The target, a DUF7079 family protein from an unclassified Thiomonas: MRIQDLGNSMTPDDREFIWTQLADFFTTADVAAYADFPRLAEFPLRDLREIFFGEVAIVCGHNLLGTTPSLSEGFDPDWVKREARRVIARRARGVRGRAAYLASRLVYRCLCGGVWREVEAALARLPRRSAP

The starting binder, a nanobody numbered sequentially along its chain: QVQLVESGGGLVQAGGSLRLSCAASGASINDLLITWFRQAPGKEREFVAAVIFLIGFETYLPSVKGRFTISRDNAKNTVYLQMSSLKPEDTAVYYCGGIPLNAGLRERLKRYWGQGTQVTVSS

The two are predicted to dock like this:
């Protein structure tokens, strides 16, 4: 069995880590300087992108709408986790919940593409791993 | 370079109406998130309304929903805030702001603001 056959499996702890790392890209925090930032590169970029636009941008994208100075060093991680779970619950909850989710997703997809570009750039600057 | 200029403020009696304008240059209003904020003396700036014309998205502060509406004139590259049923608590300086839709966080400093226009609602 190849390692990449298991690469799409994700634990709840992995998802919480991804949520909190990606959320701080919506602030002035230097996320690329976090000691645990390189762990983010262990996940396929496709999965990170889906979590970013499908979950995190919906929670954190409002930081781009309002007055800018409210958050300078990151979101409260417990708040991010609670709100991301609420997004997931809403998208699973009937037609009205799904419709509200898709409407929000469209808005923040339009608004947050530049932040995703910054995530990609930060990941691209990580040292390339050599095979053992 | 994007510039935004607000106009149309003034003195109006409670229950009256006023239309604010936000004229943009340097970018199309259809490529921006356009946001209206207001600020009363001694208070923090308050979100009023936002629009993304490209996808037909509008959102309003609950206390103004149903009374304020956003529209546009593409030929003049201008956004309007039509204010109806005005109340004394709507008294403030009103600002329009714009962010390019593809802006990242560092590009938050590229949010462009007008100079503001005073709205005063007397009883």
């Amino acid at each position: 069995m190849r390692i990449q056959d298991l690469g799409n499996s994700m634990t709840p702890d992995d998802r919480e880590f991804i949520w909190t790392q990606l959320a701080d890209f919506f602030t002035t925090a230097d996320v690329a300087a976090y000691a645990d930032f390189p762990r983010l590169a262990e996940f396929p970029l496709r999965d990170l992108r889906e979590i970013f636009f499908g979950e995190v941008a919906i929670v954190c994208g409002h930081n781009l709408l309002g007055t800018t100075p409210s958050l300078s060093e990151g979101f409260d991680p417990d708040w991010v986790k609670r709100e991301a779970r609420r997004v997931i619950a809403r998208r699973a909850r009937g037609v009205r919940g799904r419709a509200a989710y898709l409407a929000s997703r469209l808005v923040y997809r339009c608004l947050c593409g530049g932040v995703w570009r910054e995530v990609e750039a930060a990941l691209a600057r990580l040292p390339r791993r050599s095979a053992p | 370079q994007v510039q935004l200029v607000e106009s149309g403020g003034g003195l109006v009696q409670a229950g009256g109406s006023l239309r604010l304008s936000c004229a943009a240059s340097g970018a199309s209003i259809n490529d921006l998130l356009i946001t209206w904020f207001r600020q009363a003396p001694g208070k923090e700036r308050e979100f009023v309304a936002a629009v993304i014309f490209l996808i037909g998205f509008e959102t309003y502060l609950p206390s103004v929903k149903g009374r304020f509406t956003i529209s546009r004139d593409n030929a003049k590259n201008t956004v309007y805030l039509q204010m109806s049923s005005l109340k004394p608590e709507d008294t403030a300086v009103y600002y329009c702001g714009g962010i390019p839709l593809n802006a990242g966080l560092r590009e938050r400093l590229k949010r462009y603001w007008g100079q503001g226009t005073q709205v005063t609602v007397s009883s």

The site on the target is largely helical. It includes hydrophobic residues such as Leu64, Leu65, Val107, Cys110 and Leu111, loop residues such as Thr27, Gly66 and Thr67, and the charged Arg117 and Glu118. The binder meets it with all three of CDR1, CDR2 and CDR3, plus framework Phe37.

Every structure and binding outcome here is computed, not measured. Each design is compared with the reference, the best design so far.

## Design 1: position 104

Q: Is predicted binding lower or higher after Gly104Gln?

A: Lower. Gly104, in the binder's CDR3, grazes the target's Gly114, Val115 and Glu118. With glutamine, no reliable bound structure emerges. Glycine may let the loop approach this helix more closely than a side chain allows.

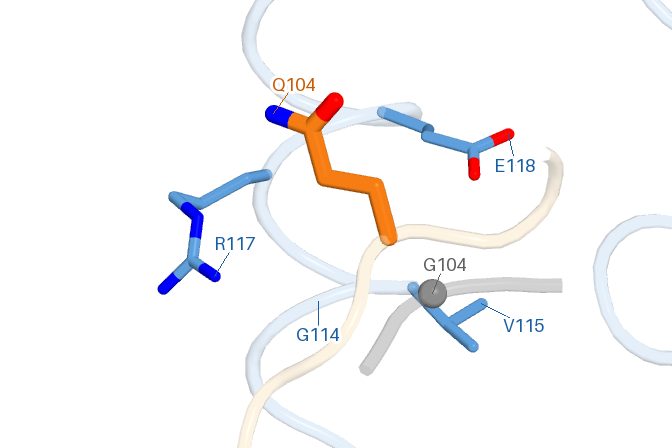
Gly104Gln by target Gly114, Val115, Arg117 and Glu118, with the old side chain gray, the new one orange and target residues blue. Dashes in these pictures mark polar contacts in a single prediction; the description keeps to bonds found in a majority of the models.

## Design 2: positions 57 and 103

Q: Is Phe57Ile + Ala103Thr expected to increase affinity?

A: No; a decrease is expected. The binder's Phe57, in CDR2, rests against target Val107, while its Ala103, in CDR3, brushes target Leu111, Gly114 and Val115. The variant cannot be placed with confidence. Losing the ring or crowding the helix could be responsible, but the two replacements cannot be separated.

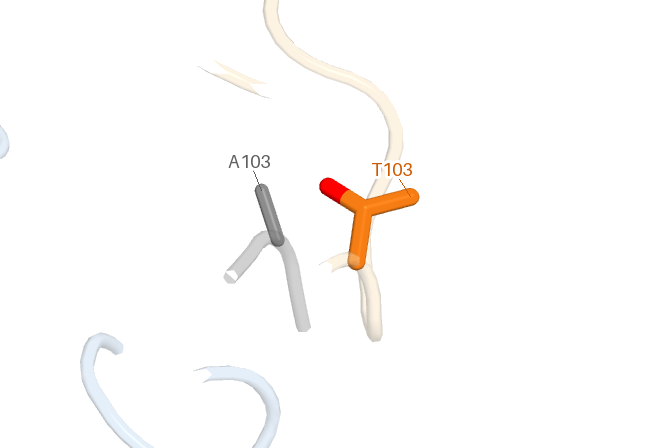
Ala103Thr, with no target residue close enough to draw.

## Design 3: position 105

Q: True or false: Leu105Phe is predicted to weaken binding.

A: False; predicted binding barely shifts. Leu105, in CDR3, lies against target Thr27, and its backbone hydrogen-bonds to target Glu118. Phenylalanine keeps both and also reaches target Phe26, Thr28 and Leu64. The ring fits, but the wider contact brings no evident benefit.

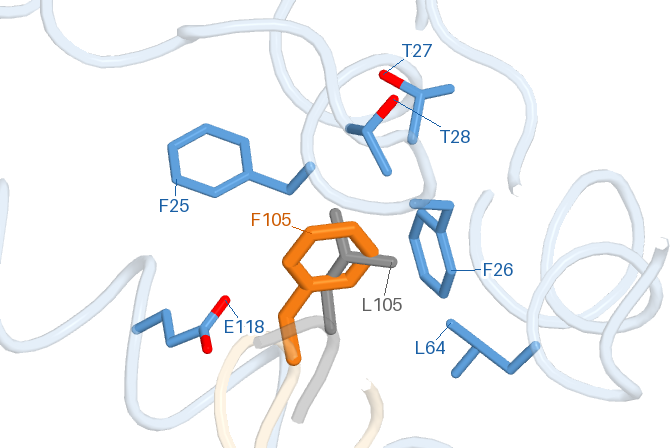
Leu105Phe among target Phe25, Phe26, Thr27, Thr28, Leu64 and Glu118.

## Design 4: position 101

Q: Claim: the Leu101Met variant and the reference are predicted to bind about equally. True or false?

A: False; the variant is predicted to bind worse. Leu101, in CDR3, makes only glancing contact with target Cys110 and Leu111, and methionine leaves the binding geometry uncertain. Both side chains are hydrophobic, so the longer, more flexible shape may be the difficulty.

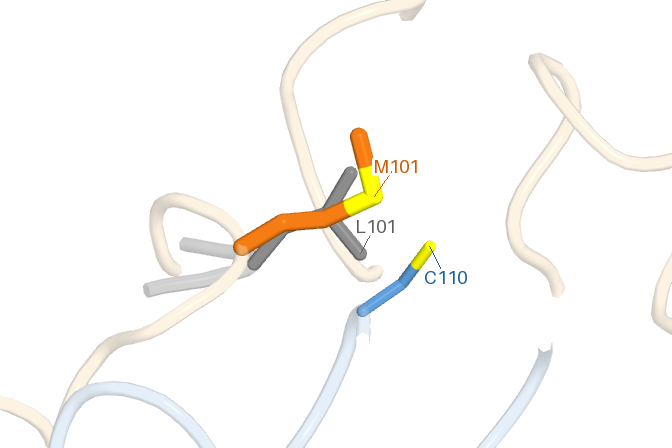
Leu101Met beside target Cys110.

## Design 5: position 104

Q: Weaker or stronger, by prediction: the binder with Gly104Tyr?

A: Weaker. Tyrosine, like glutamine, yields no dependable complex in place of glycine's light contact with target Gly114, Val115 and Glu118. Two quite different side chains giving the same result suggests limited room, or a backbone shape that suits glycine.

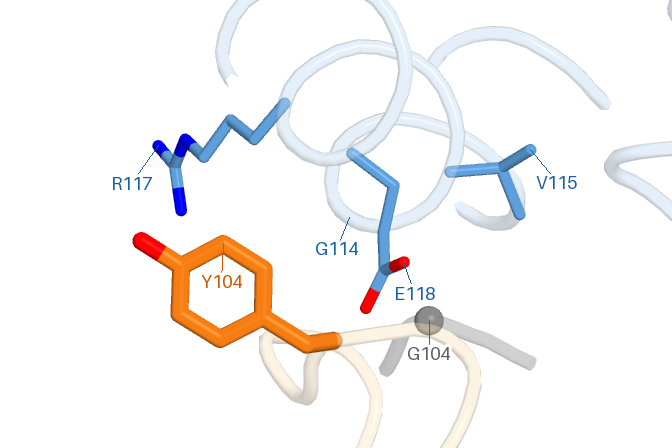
Gly104Tyr by target Gly114, Val115, Arg117 and Glu118.

## Design 6: position 99

Q: Is computed binding lower or higher after Ile99Thr?

A: Higher, and this design becomes the reference. Neither residue at this CDR3 position touches the target consistently, and the binder's Arg106 even loses its backbone hydrogen bond to target Glu118. The contacts do not explain the gain. A smaller, more polar residue might change how the loop settles.

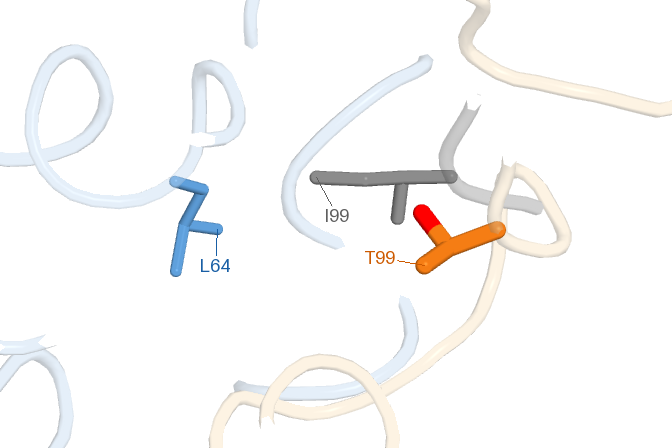
Ile99Thr near target Leu64.

## Design 7: position 105

Q: Is Leu105Ile expected to increase affinity?

A: No; essentially no change is expected. In the reference, the binder's Leu105 leans on target Thr27, and isoleucine adds target Phe26 and Leu64. As with phenylalanine, another hydrophobic shape is tolerated without a clear advantage, so leucine stays.

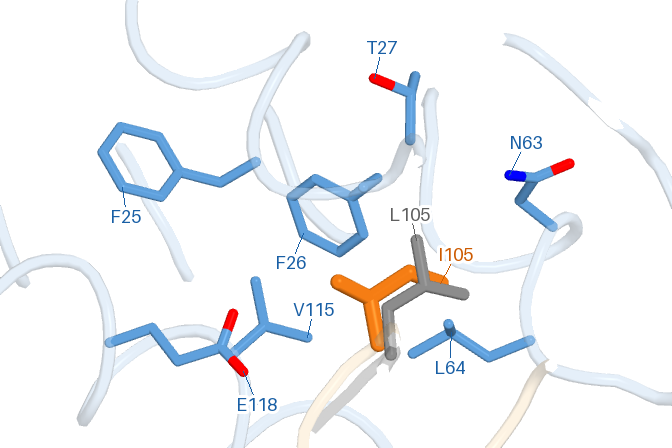
Leu105Ile among target Phe25, Phe26, Thr27, Asn63, Leu64, Val115 and Glu118.

## Design 8: position 106

Q: True or false: Arg106Asp makes the binder weaker in the prediction.

A: True, it is predicted to be much weaker. Arg106, in CDR3, only skims target Glu118, yet aspartate leaves no convincing bound arrangement. Removing a long, positive side chain near that glutamate may cost attraction, and a negative one could add repulsion.

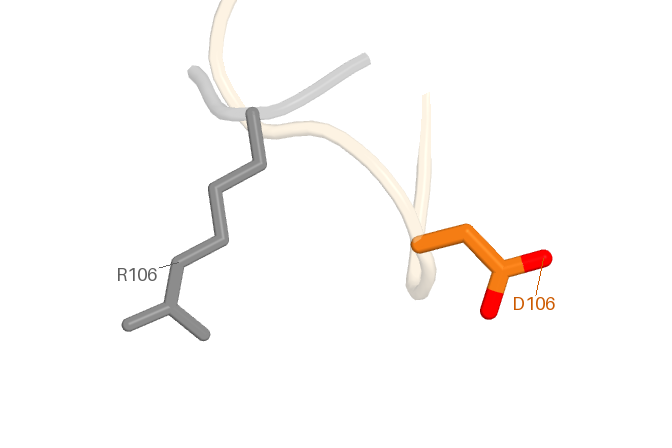
Arg106Asp laid onto the earlier design's pose, with no target residue close enough to draw.

## Design 9: position 105

Q: Claim: the Leu105Trp variant and the reference have about equal predicted affinity. True or false?

A: False; the variant is predicted to bind far worse. Where the binder's leucine sits against target Thr27, tryptophan gives no trustworthy placement. Since phenylalanine and isoleucine are accepted, the double ring probably exceeds the space available.

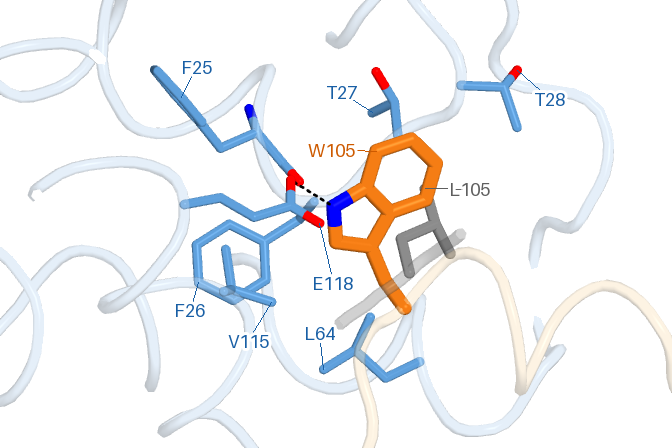
Leu105Trp among target Phe25, Phe26, Thr27, Thr28, Leu64, Val115 and Glu118.

## Design 10: positions 105 and 108

Q: Weaker or stronger, as modelled: the binder with Leu105Ile + Arg108Leu?

A: Stronger, and both replacements enter the reference. The binder's Ile105 keeps the contact with target Thr27, adds Phe26 and Val115, and bonds through its backbone to Glu118. Arg108, also in CDR3, touches target Leu64 and hydrogen-bonds to the backbone of Leu111; leucine gives up that bond and nestles against both residues. Elsewhere, binder Asn102 and Arg111 gain hydrogen bonds to the backbones of target Gly113 and Leu64, respectively.

A hydrocarbon side chain plausibly suits two target leucines better than a charged one does. Leu105Ile alone changes little, which points to Arg108Leu or to the pair working together.

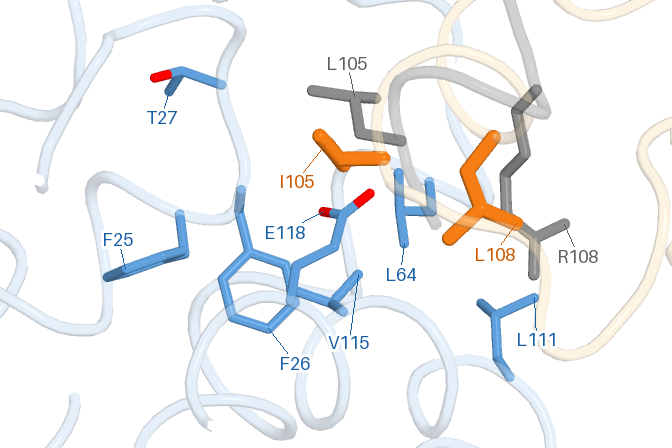
Leu105Ile + Arg108Leu with target Phe25, Phe26, Thr27, Leu64, Leu111, Val115 and Glu118.

## Design 11: positions 102 and 105

Q: Is predicted binding lower or higher after Asn102Leu + Ile105Lys?

A: Lower. Asn102, in CDR3, hydrogen-bonds with target Leu111, Gly113 and Arg117. Leucine retains only the Arg117 bond and instead touches Cys110 and Gly113. The binder's Lys105 keeps the backbone bond to target Glu118 but trades packing against Phe26, Thr27 and Val115 for hydrogen bonds to the backbones of Phe25, Thr27 and Ala29. Binder Leu33 and Leu101 also lose hold of target Leu111 and Cys110, respectively.

A polar position turns hydrophobic while a hydrophobic one turns charged, and either could account for the decline.

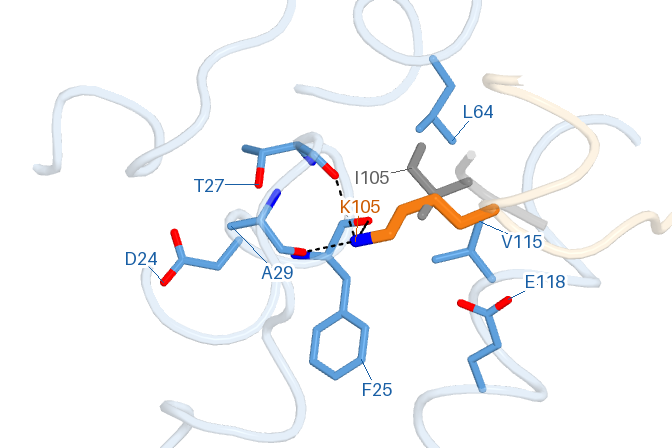
Ile105Lys among target Asp24, Phe25, Thr27, Ala29, Leu64, Val115 and Glu118.

## Design 12: position 111

Q: Is Arg111Lys expected to increase affinity?

A: No; a large decrease is expected. The binder's Arg111, in CDR3, hydrogen-bonds to the backbones of target Leu64 and Gly66, whereas lysine reaches only Leu64. In the framework, Phe37 loses target Gly66 and Phe47 gains target Thr67. The charge is unchanged, so the loss probably reflects arginine's reach and its broad, flat hydrogen-bonding tip.

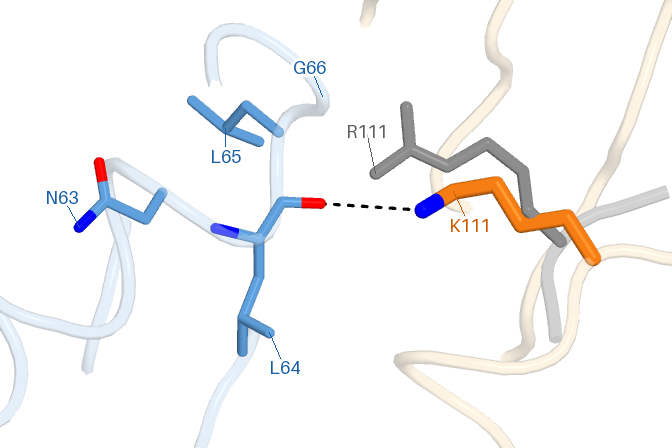
Arg111Lys beside target Asn63, Leu64, Leu65 and Gly66.

## Design 13: position 101

Q: True or false: Leu101Val is expected to make the binder weaker.

A: False, it is predicted to become stronger, and Val101 joins the reference. Both leucine and valine at this binder position rest on target Cys110, so the contacts offer no explanation. Taken with the methionine result, this suggests a preference for a short, compact side chain.

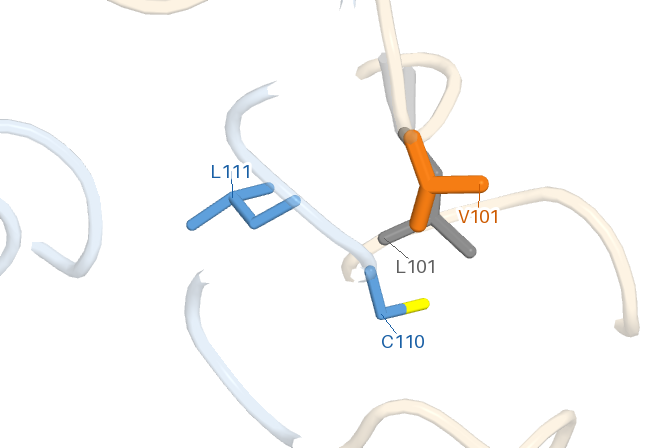
Leu101Val beside target Cys110 and Leu111.

## Design 14: position 100

Q: Claim: the Pro100Arg variant and the reference are modelled to bind about equally. True or false?

A: True, about equally, and proline stays. Neither residue at this CDR3 position has a lasting contact with the target. Elsewhere, binder Phe37 gains target Thr67, and binder Ile52 and Val101 gain target Leu111. Binder Phe57, Asn102 and Leu109 lose their contacts with target Leu65, Gly113 and Thr27, respectively. These shifts may roughly cancel.

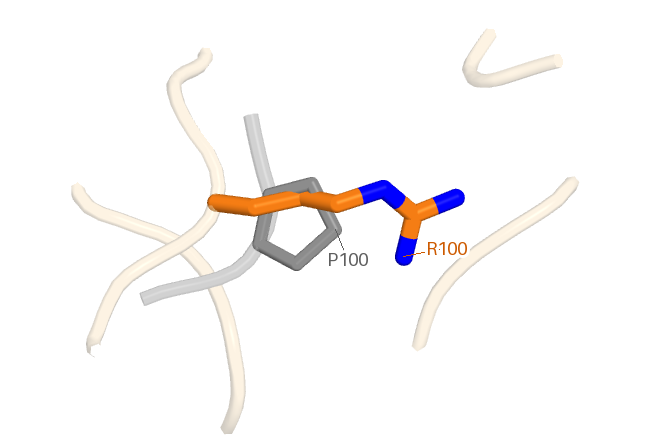
Pro100Arg, with no target residue close enough to draw.

## Design 15: position 106

Q: Weaker or stronger, by computation: the binder with Arg106Leu?

A: Much weaker. In this reference the binder's Arg106 lies along target Thr28, and with leucine the complex cannot be modelled convincingly. Neutral leucine and acidic aspartate both fare badly, so repulsion alone is an unlikely explanation. Arginine's own charge or length seems to matter more than its modest contacts suggest.

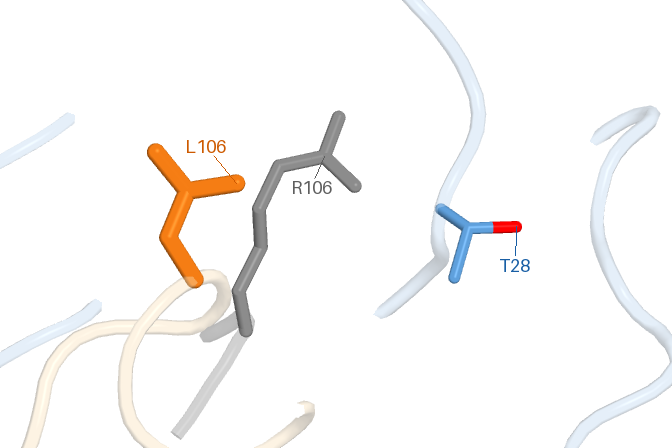
Arg106Leu beside target Thr28.

## The resulting binder

The best design carries Ile99Thr + Leu101Val + Leu105Ile + Arg108Leu. It is predicted to bind far better than the starting nanobody, and its interface is modelled with confidence.

Its sequence: QVQLVESGGGLVQAGGSLRLSCAASGASINDLLITWFRQAPGKEREFVAAVIFLIGFETYLPSVKGRFTISRDNAKNTVYLQMSSLKPEDTAVYYCGGTPVNAGIRELLKRYWGQGTQVTVSS

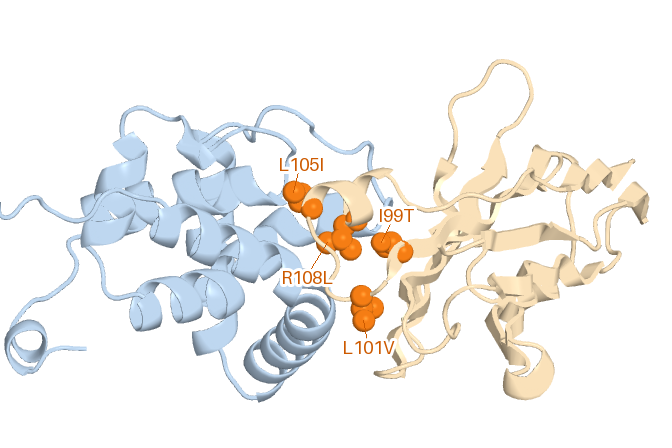
The final complex, with the target pale blue, the binder pale orange and the side chains that differ from the start as orange spheres.

## What this target wants

The predictions favor a hydrophobic face on the binder. Leu33, Ile55 and Phe57 together cover target Leu65, Leu106, Val107, Cys110 and Leu111, while framework Phe37 and Phe47 meet the target's Gly66–Thr67 loop, although none of these binder residues is tested alone. In CDR3, the favored choices are compact Val101 against target Cys110, a moderately sized hydrophobic residue at 105 against target Phe26, Thr27 and Val115, and, alongside Ile105, Leu108 against target Leu64. Binder Leu109 extends this face to target Thr27 and Asn63.

They also favor keeping the binder's polar residues: Asn102, which hydrogen-bonds along the target from Leu111 to Arg117, Arg106 beside target Thr28, and Arg111 on the backbone of target Leu64. Glycine is preferred at binder position 104 and threonine at 99, while 100 accepts proline or arginine.

The predictions argue against bulk at 104, methionine at 101, tryptophan at 105, aspartate or leucine at 106, and lysine at 111. Phe57Ile + Ala103Thr and Asn102Leu + Ile105Lys are disfavored as pairs.